Engineer: The target is a bacterial rhodanese-like domain protein: MKTIDLAALRAALASSGAAMLLEALPERYFREGHLPGAVHFPHDNVAARAAAVLPDRRARIVVYCASDTCKNSHQAAEELVRLGYEDVAVFVGGKKEWLAAGLPLETEVR

The starting antibody Fv, numbered sequentially along each chain, is: VH: EVQLVQSGAEVKKPGESLKISCKGSGYTFTSYYIGWVRQMPGKGLEWMGDIDLVLSLITYSEKFKVQVTISADKSISTAYLQWSSLKASDTAMYYCARGPEIFGSDESKFFTYWGQGTLVTVSS VL: DIVMTQTPLSLSVTPGQPASISCRSSQSDPSIDLSGYLHWYLQKPGQSPQLLIYKASNRFSGVPDRFSGSGSGTDFTLKISRVEAEDVGVYYCSQSYGVSITFGQGTKVEIK

Analyst: Every structure here is modeled, and every statement about binding is a prediction drawn from scoring that model, not a measurement.

Engineer: The first candidate carries VH K109L, in CDR-H3. How does it fare?

Analyst: It is predicted to bind more tightly and becomes the parent. The lysine forms a salt bridge with target E32 and rests against target Y29 and R28, placing two positive charges together. Leucine gives up the bridge and makes a backbone hydrogen bond to target Y29. Relief of repulsion probably helps, though the pose also shifts, rearranging the contacts of VH F103 and L55.

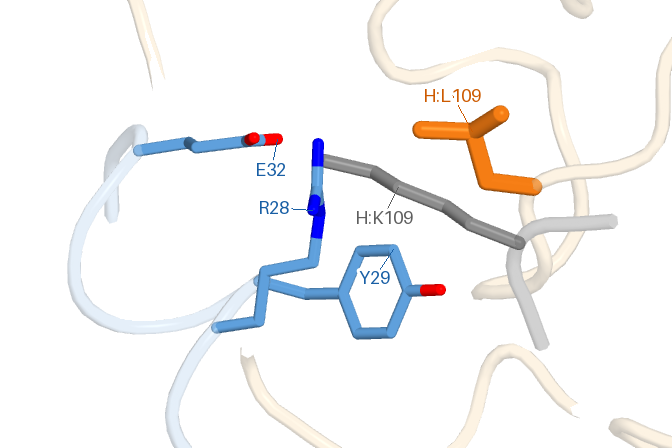
VH K109L beside target R28, Y29 and E32, with the old side chain gray, the new one orange and target residues blue. Dashes in these pictures mark polar contacts in a single prediction; some don't hold up in repeat predictions, and the text doesn't count them.

Engineer: What about VH S105P, in the same loop?

Analyst: That is predicted to be neutral, so serine stays. Serine has no steady partner in the parent, and proline only grazes target T69. Nearby, VH F103 trades some contacts for others without net benefit.

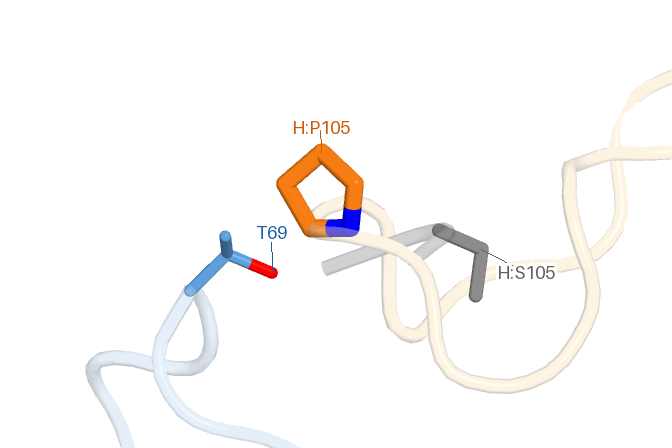
VH S105P near target T69, with the old binder laid onto the new pose.

Engineer: How does VL V99W do, in CDR-L3?

Analyst: It is a large predicted loss. Valine's backbone hydrogen-bonds to target R28, whereas the tryptophan candidate cannot be placed reliably. The double ring may be too bulky, but there are no trustworthy contacts to confirm that.

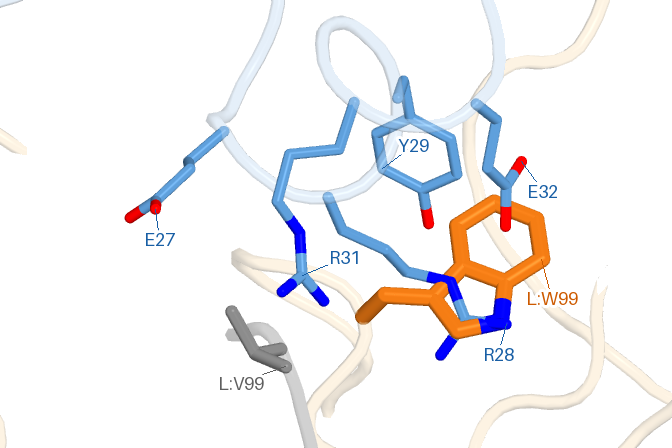
VL V99W laid onto the parent's pose, with target E27, R28, Y29, R31 and E32.

Engineer: And VH L109Y?

Analyst: The score is about level, and leucine is kept. The pose shifts, and tyrosine lies against target R28 in place of leucine's backbone bond to target Y29. Since two quite different uncharged residues do equally well, the earlier gain probably comes from removing lysine's charge.

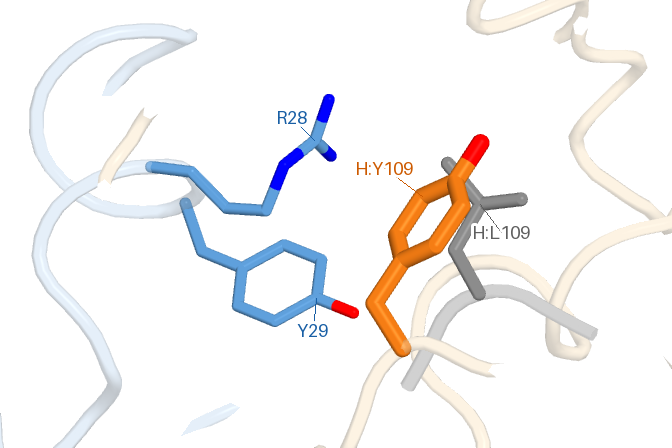
VH L109Y with target R28 and Y29.

Engineer: What happens with VL V99Y?

Analyst: This candidate is predicted to bind more weakly. Tyrosine leans on target R31, but the backbone bond to target R28 goes, and VL Y37 loses touch with target Y29. Both aromatic replacements fall short, suggesting that a compact residue fits better against this target helix.

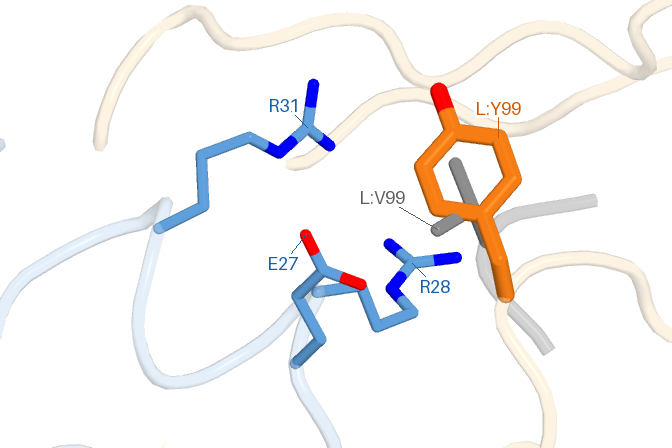
VL V99Y with target E27, R28 and R31.

Engineer: Staying in CDR-L3, what does VL S96Y do?

Analyst: It is predicted to diminish binding sharply. The parent's serine makes a backbone hydrogen bond to target Y29, and with tyrosine no dependable pose emerges. My inference is that such a close approach leaves little room for a ring.

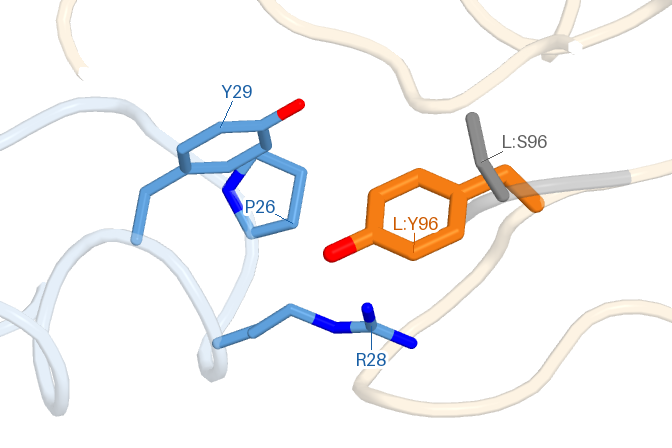
VL S96Y with target P26, R28 and Y29.

Engineer: How about VH D50E, in CDR-H2?

Analyst: It is inferior by the score. Both acids form a salt bridge with target R28, so that contact does not explain the difference. Accommodating the extra methylene may disturb the fit elsewhere: VH F103 leaves target E32, G33 and L105 for target K96.

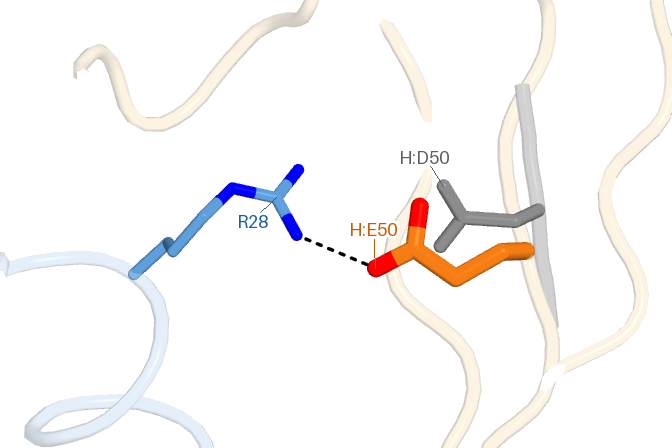
VH D50E with target R28.

Engineer: What comes of VH L57R, also in CDR-H2?

Analyst: A predicted gain, and this candidate becomes the parent. Leucine simply rests against target E32, while arginine hydrogen-bonds to that residue's backbone. A long, positive donor plausibly suits this acidic spot. Other contacts may contribute, as VH L55 regains target L99 and L105, and VH F103 moves onto target A66.

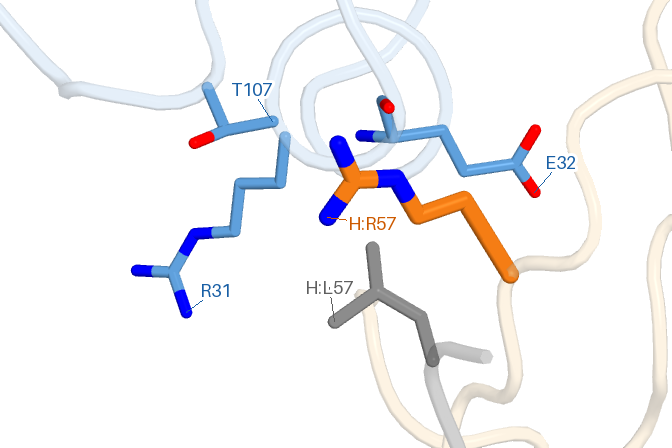
VH L57R with target R31, E32 and T107.

Engineer: Back in CDR-H3, how does VH F103W compare?

Analyst: It is predicted to be deleterious. Phenylalanine nestles among target A66, K95, K96 and L99, with a backbone hydrogen bond to target S67. Tryptophan loses target K96 and S67, and VL V99 loses its backbone bond to target R28. The larger ring may fit this patch poorly enough to unsettle the other chain.

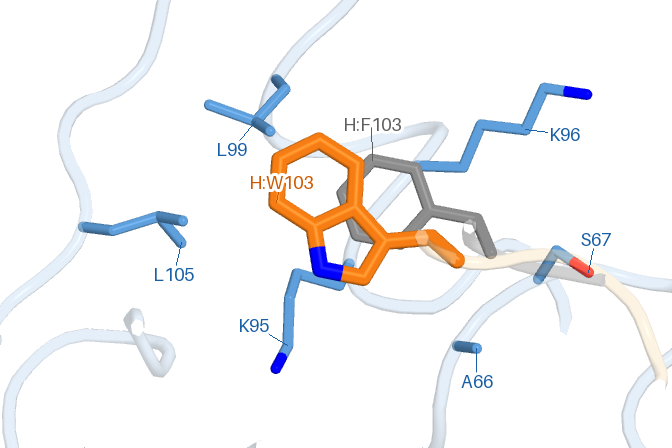
VH F103W with target A66, S67, K95, K96, L99 and L105.

Engineer: And VH T59M, in CDR-H2?

Analyst: Predicted binding is essentially unchanged, so threonine remains. It only brushes target R28 and E32, whereas methionine settles against that arginine. However, VH L109 and VL V99 stop packing there, so the new contact may merely replace existing ones.

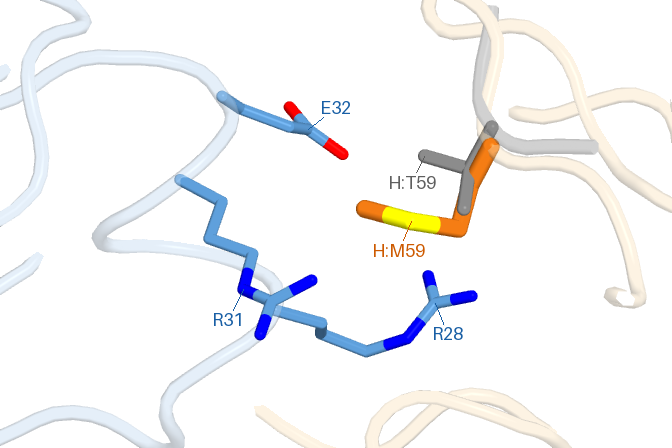
VH T59M with target R28, R31 and E32.

Engineer: What is the result for VH D50F?

Analyst: It is far inferior by the score. Aspartate pairs with target R28, despite lying near the negative target E32. Phenylalanine cannot form that salt bridge, and the candidate has no reliable pose. Taken with the glutamate result, this suggests that both charge and short reach matter here.

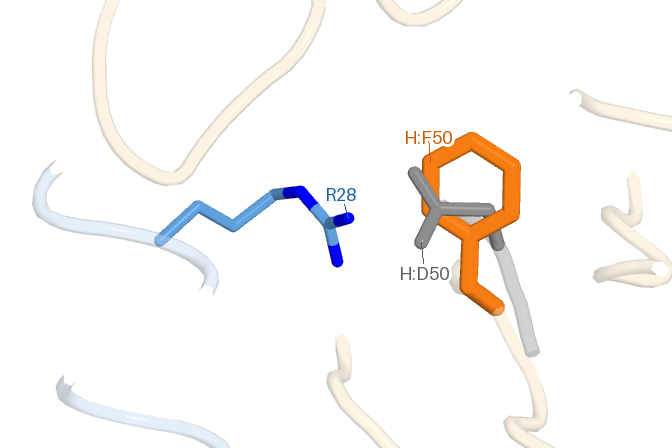
VH D50F with target R28.

Engineer: Where does VL G98D, in CDR-L3, land?

Analyst: About even with the parent by the score, and it is not carried forward. Glycine and aspartate alike only skim target R28. The added acid forms no salt bridge, so merely being near an opposite charge seems insufficient.

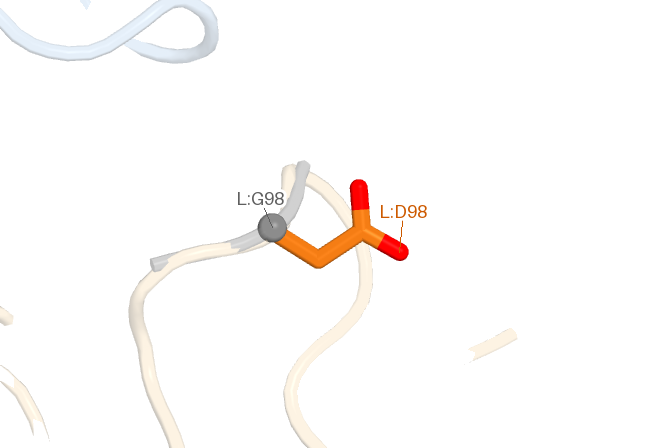
VL G98D, with no target residue close enough to be drawn.

Engineer: What about VL I101E, further along that loop?

Analyst: That is a predicted loss. Neither residue contacts the target steadily, so the effect is probably indirect. In CDR-H3, VH E107 loses target L25, VH S108 loses its backbone bond to target Y29, and VH L109 loses target R28. Isoleucine may support the neighboring loop in a way a charged residue cannot.

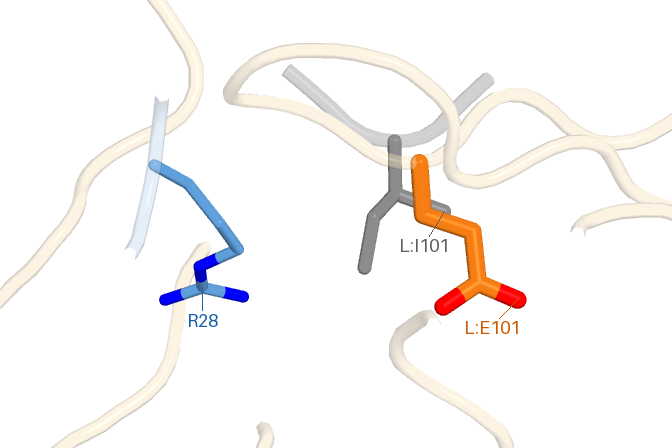
VL I101E with target R28.

Engineer: How does VH F103I fare?

Analyst: It is predicted to bind about as tightly as the parent, which keeps phenylalanine. Of the ring's partners, isoleucine retains only target L99. Meanwhile VH E107 gains packing against target Y29 and A66 and a salt bridge with target K95, which may compensate. This position seems to tolerate shrinking better than enlargement.

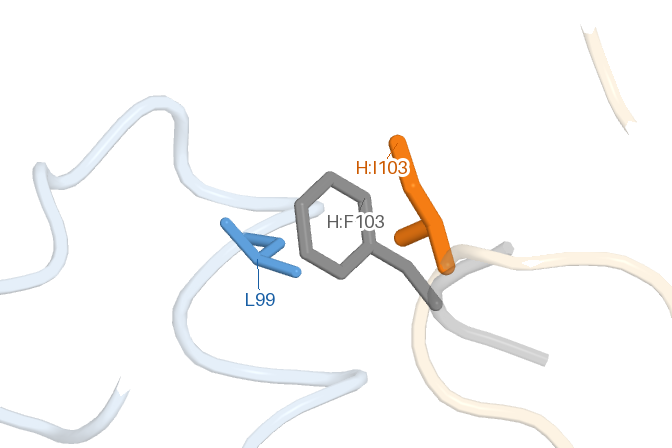
VH F103I near target L99, with the old binder laid onto the new pose.

Engineer: And VH E107Y, in the same loop?

Analyst: The prediction is neutral, so glutamate stays. It lies against target L25 and C70, while tyrosine covers target L25, P26 and N72 and adds a backbone bond to target Y29. The contacts do not explain why this broader footprint brings no advantage.

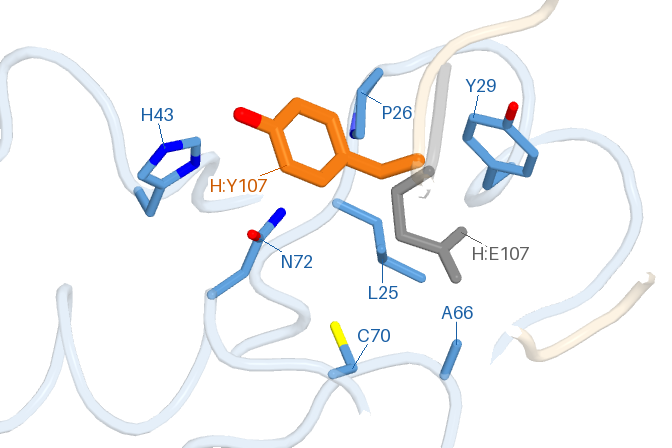
VH E107Y with target L25, P26, Y29, C70 and N72 among the residues drawn.

Engineer: What does VH D52N do, in CDR-H2?

Analyst: It is predicted to boost binding and joins the parent. Aspartate presses against target E32, putting two negative charges side by side. Asparagine keeps the packing and hydrogen-bonds to that glutamate. With a similar shape and no contact changes elsewhere, the likely cause is the exchange of repulsion for a hydrogen bond.

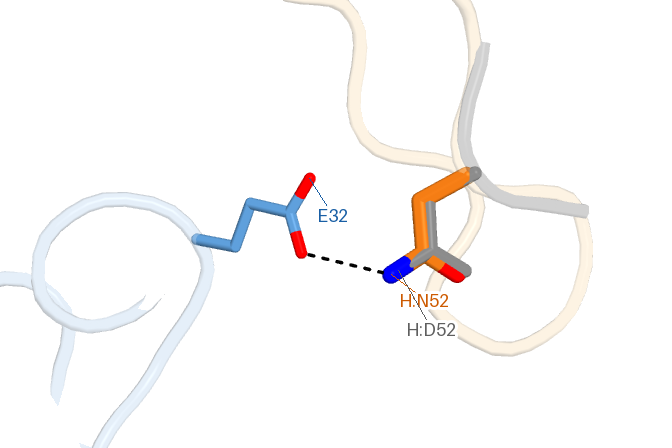
VH D52N with target E32.

Engineer: How about VH E107L?

Analyst: There is no appreciable predicted change, and the parent stands. Leucine touches target L25 and C70 just as glutamate does, although VH R57 loses its bond to the backbone of target E32. With glutamate, tyrosine and leucine all comparable, charge seems unimportant here.

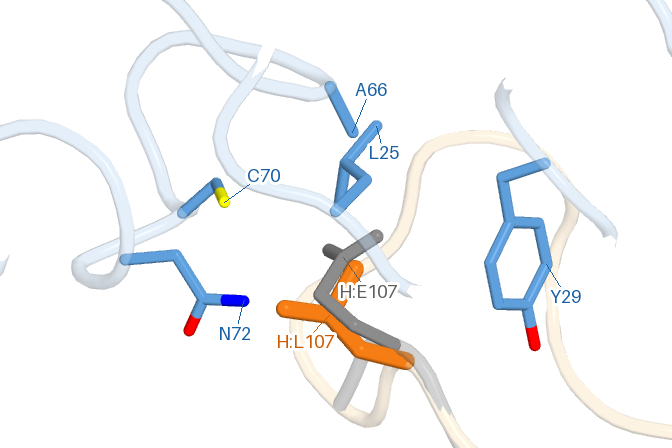
VH E107L with target L25, Y29, A66, C70 and N72.

Engineer: Which candidate is best overall?

Analyst: The one combining VH K109L, L57R and D52N, predicted to bind far more tightly than the start: VH: EVQLVQSGAEVKKPGESLKISCKGSGYTFTSYYIGWVRQMPGKGLEWMGDINLVLSRITYSEKFKVQVTISADKSISTAYLQWSSLKASDTAMYYCARGPEIFGSDESLFFTYWGQGTLVTVSS VL: DIVMTQTPLSLSVTPGQPASISCRSSQSDPSIDLSGYLHWYLQKPGQSPQLLIYKASNRFSGVPDRFSGSGSGTDFTLKISRVEAEDVGVYYCSQSYGVSITFGQGTKVEIK

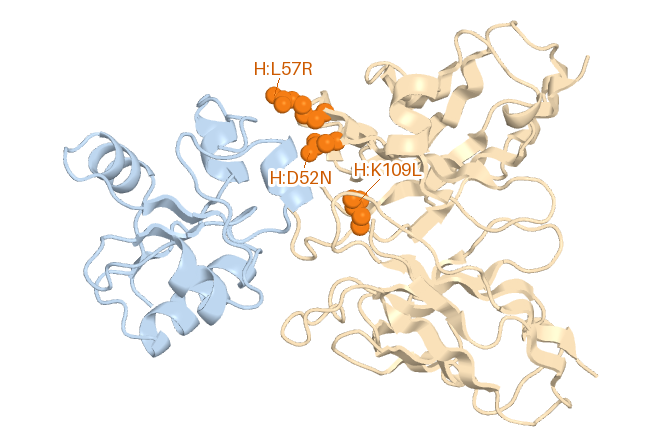
The whole final complex, with the target pale blue, the binder pale orange and side chains that differ from the start as orange spheres.

Engineer: So what does this target want from a binder?

Analyst: The predictions favor matching the charges on the helix bearing target R28, Y29 and E32. Near target R28, that means a short acid at VH D50 and an uncharged residue, leucine or tyrosine, at VH 109. Around target E32, they favor hydrogen-bond donors: VH N52 and R57, alongside the unvaried VH Y33.

Hydrophobic packing extends the modeled interface, with VH L55 on target L99 and L105, and phenylalanine or isoleucine at VH 103 on target L99. In CDR-L3, the predictions favor keeping the compact VL S96 and V99 and the nonpolar VL I101. VH 59, 105 and 107 and VL 98 accept the mutations tried without benefit.

They disfavor like charges at VH 52 and 109 facing target E32 and R28 respectively, glutamate or phenylalanine at VH 50, tryptophan at VH 103, aromatic rings at VL 96 and 99, and glutamate at VL 101.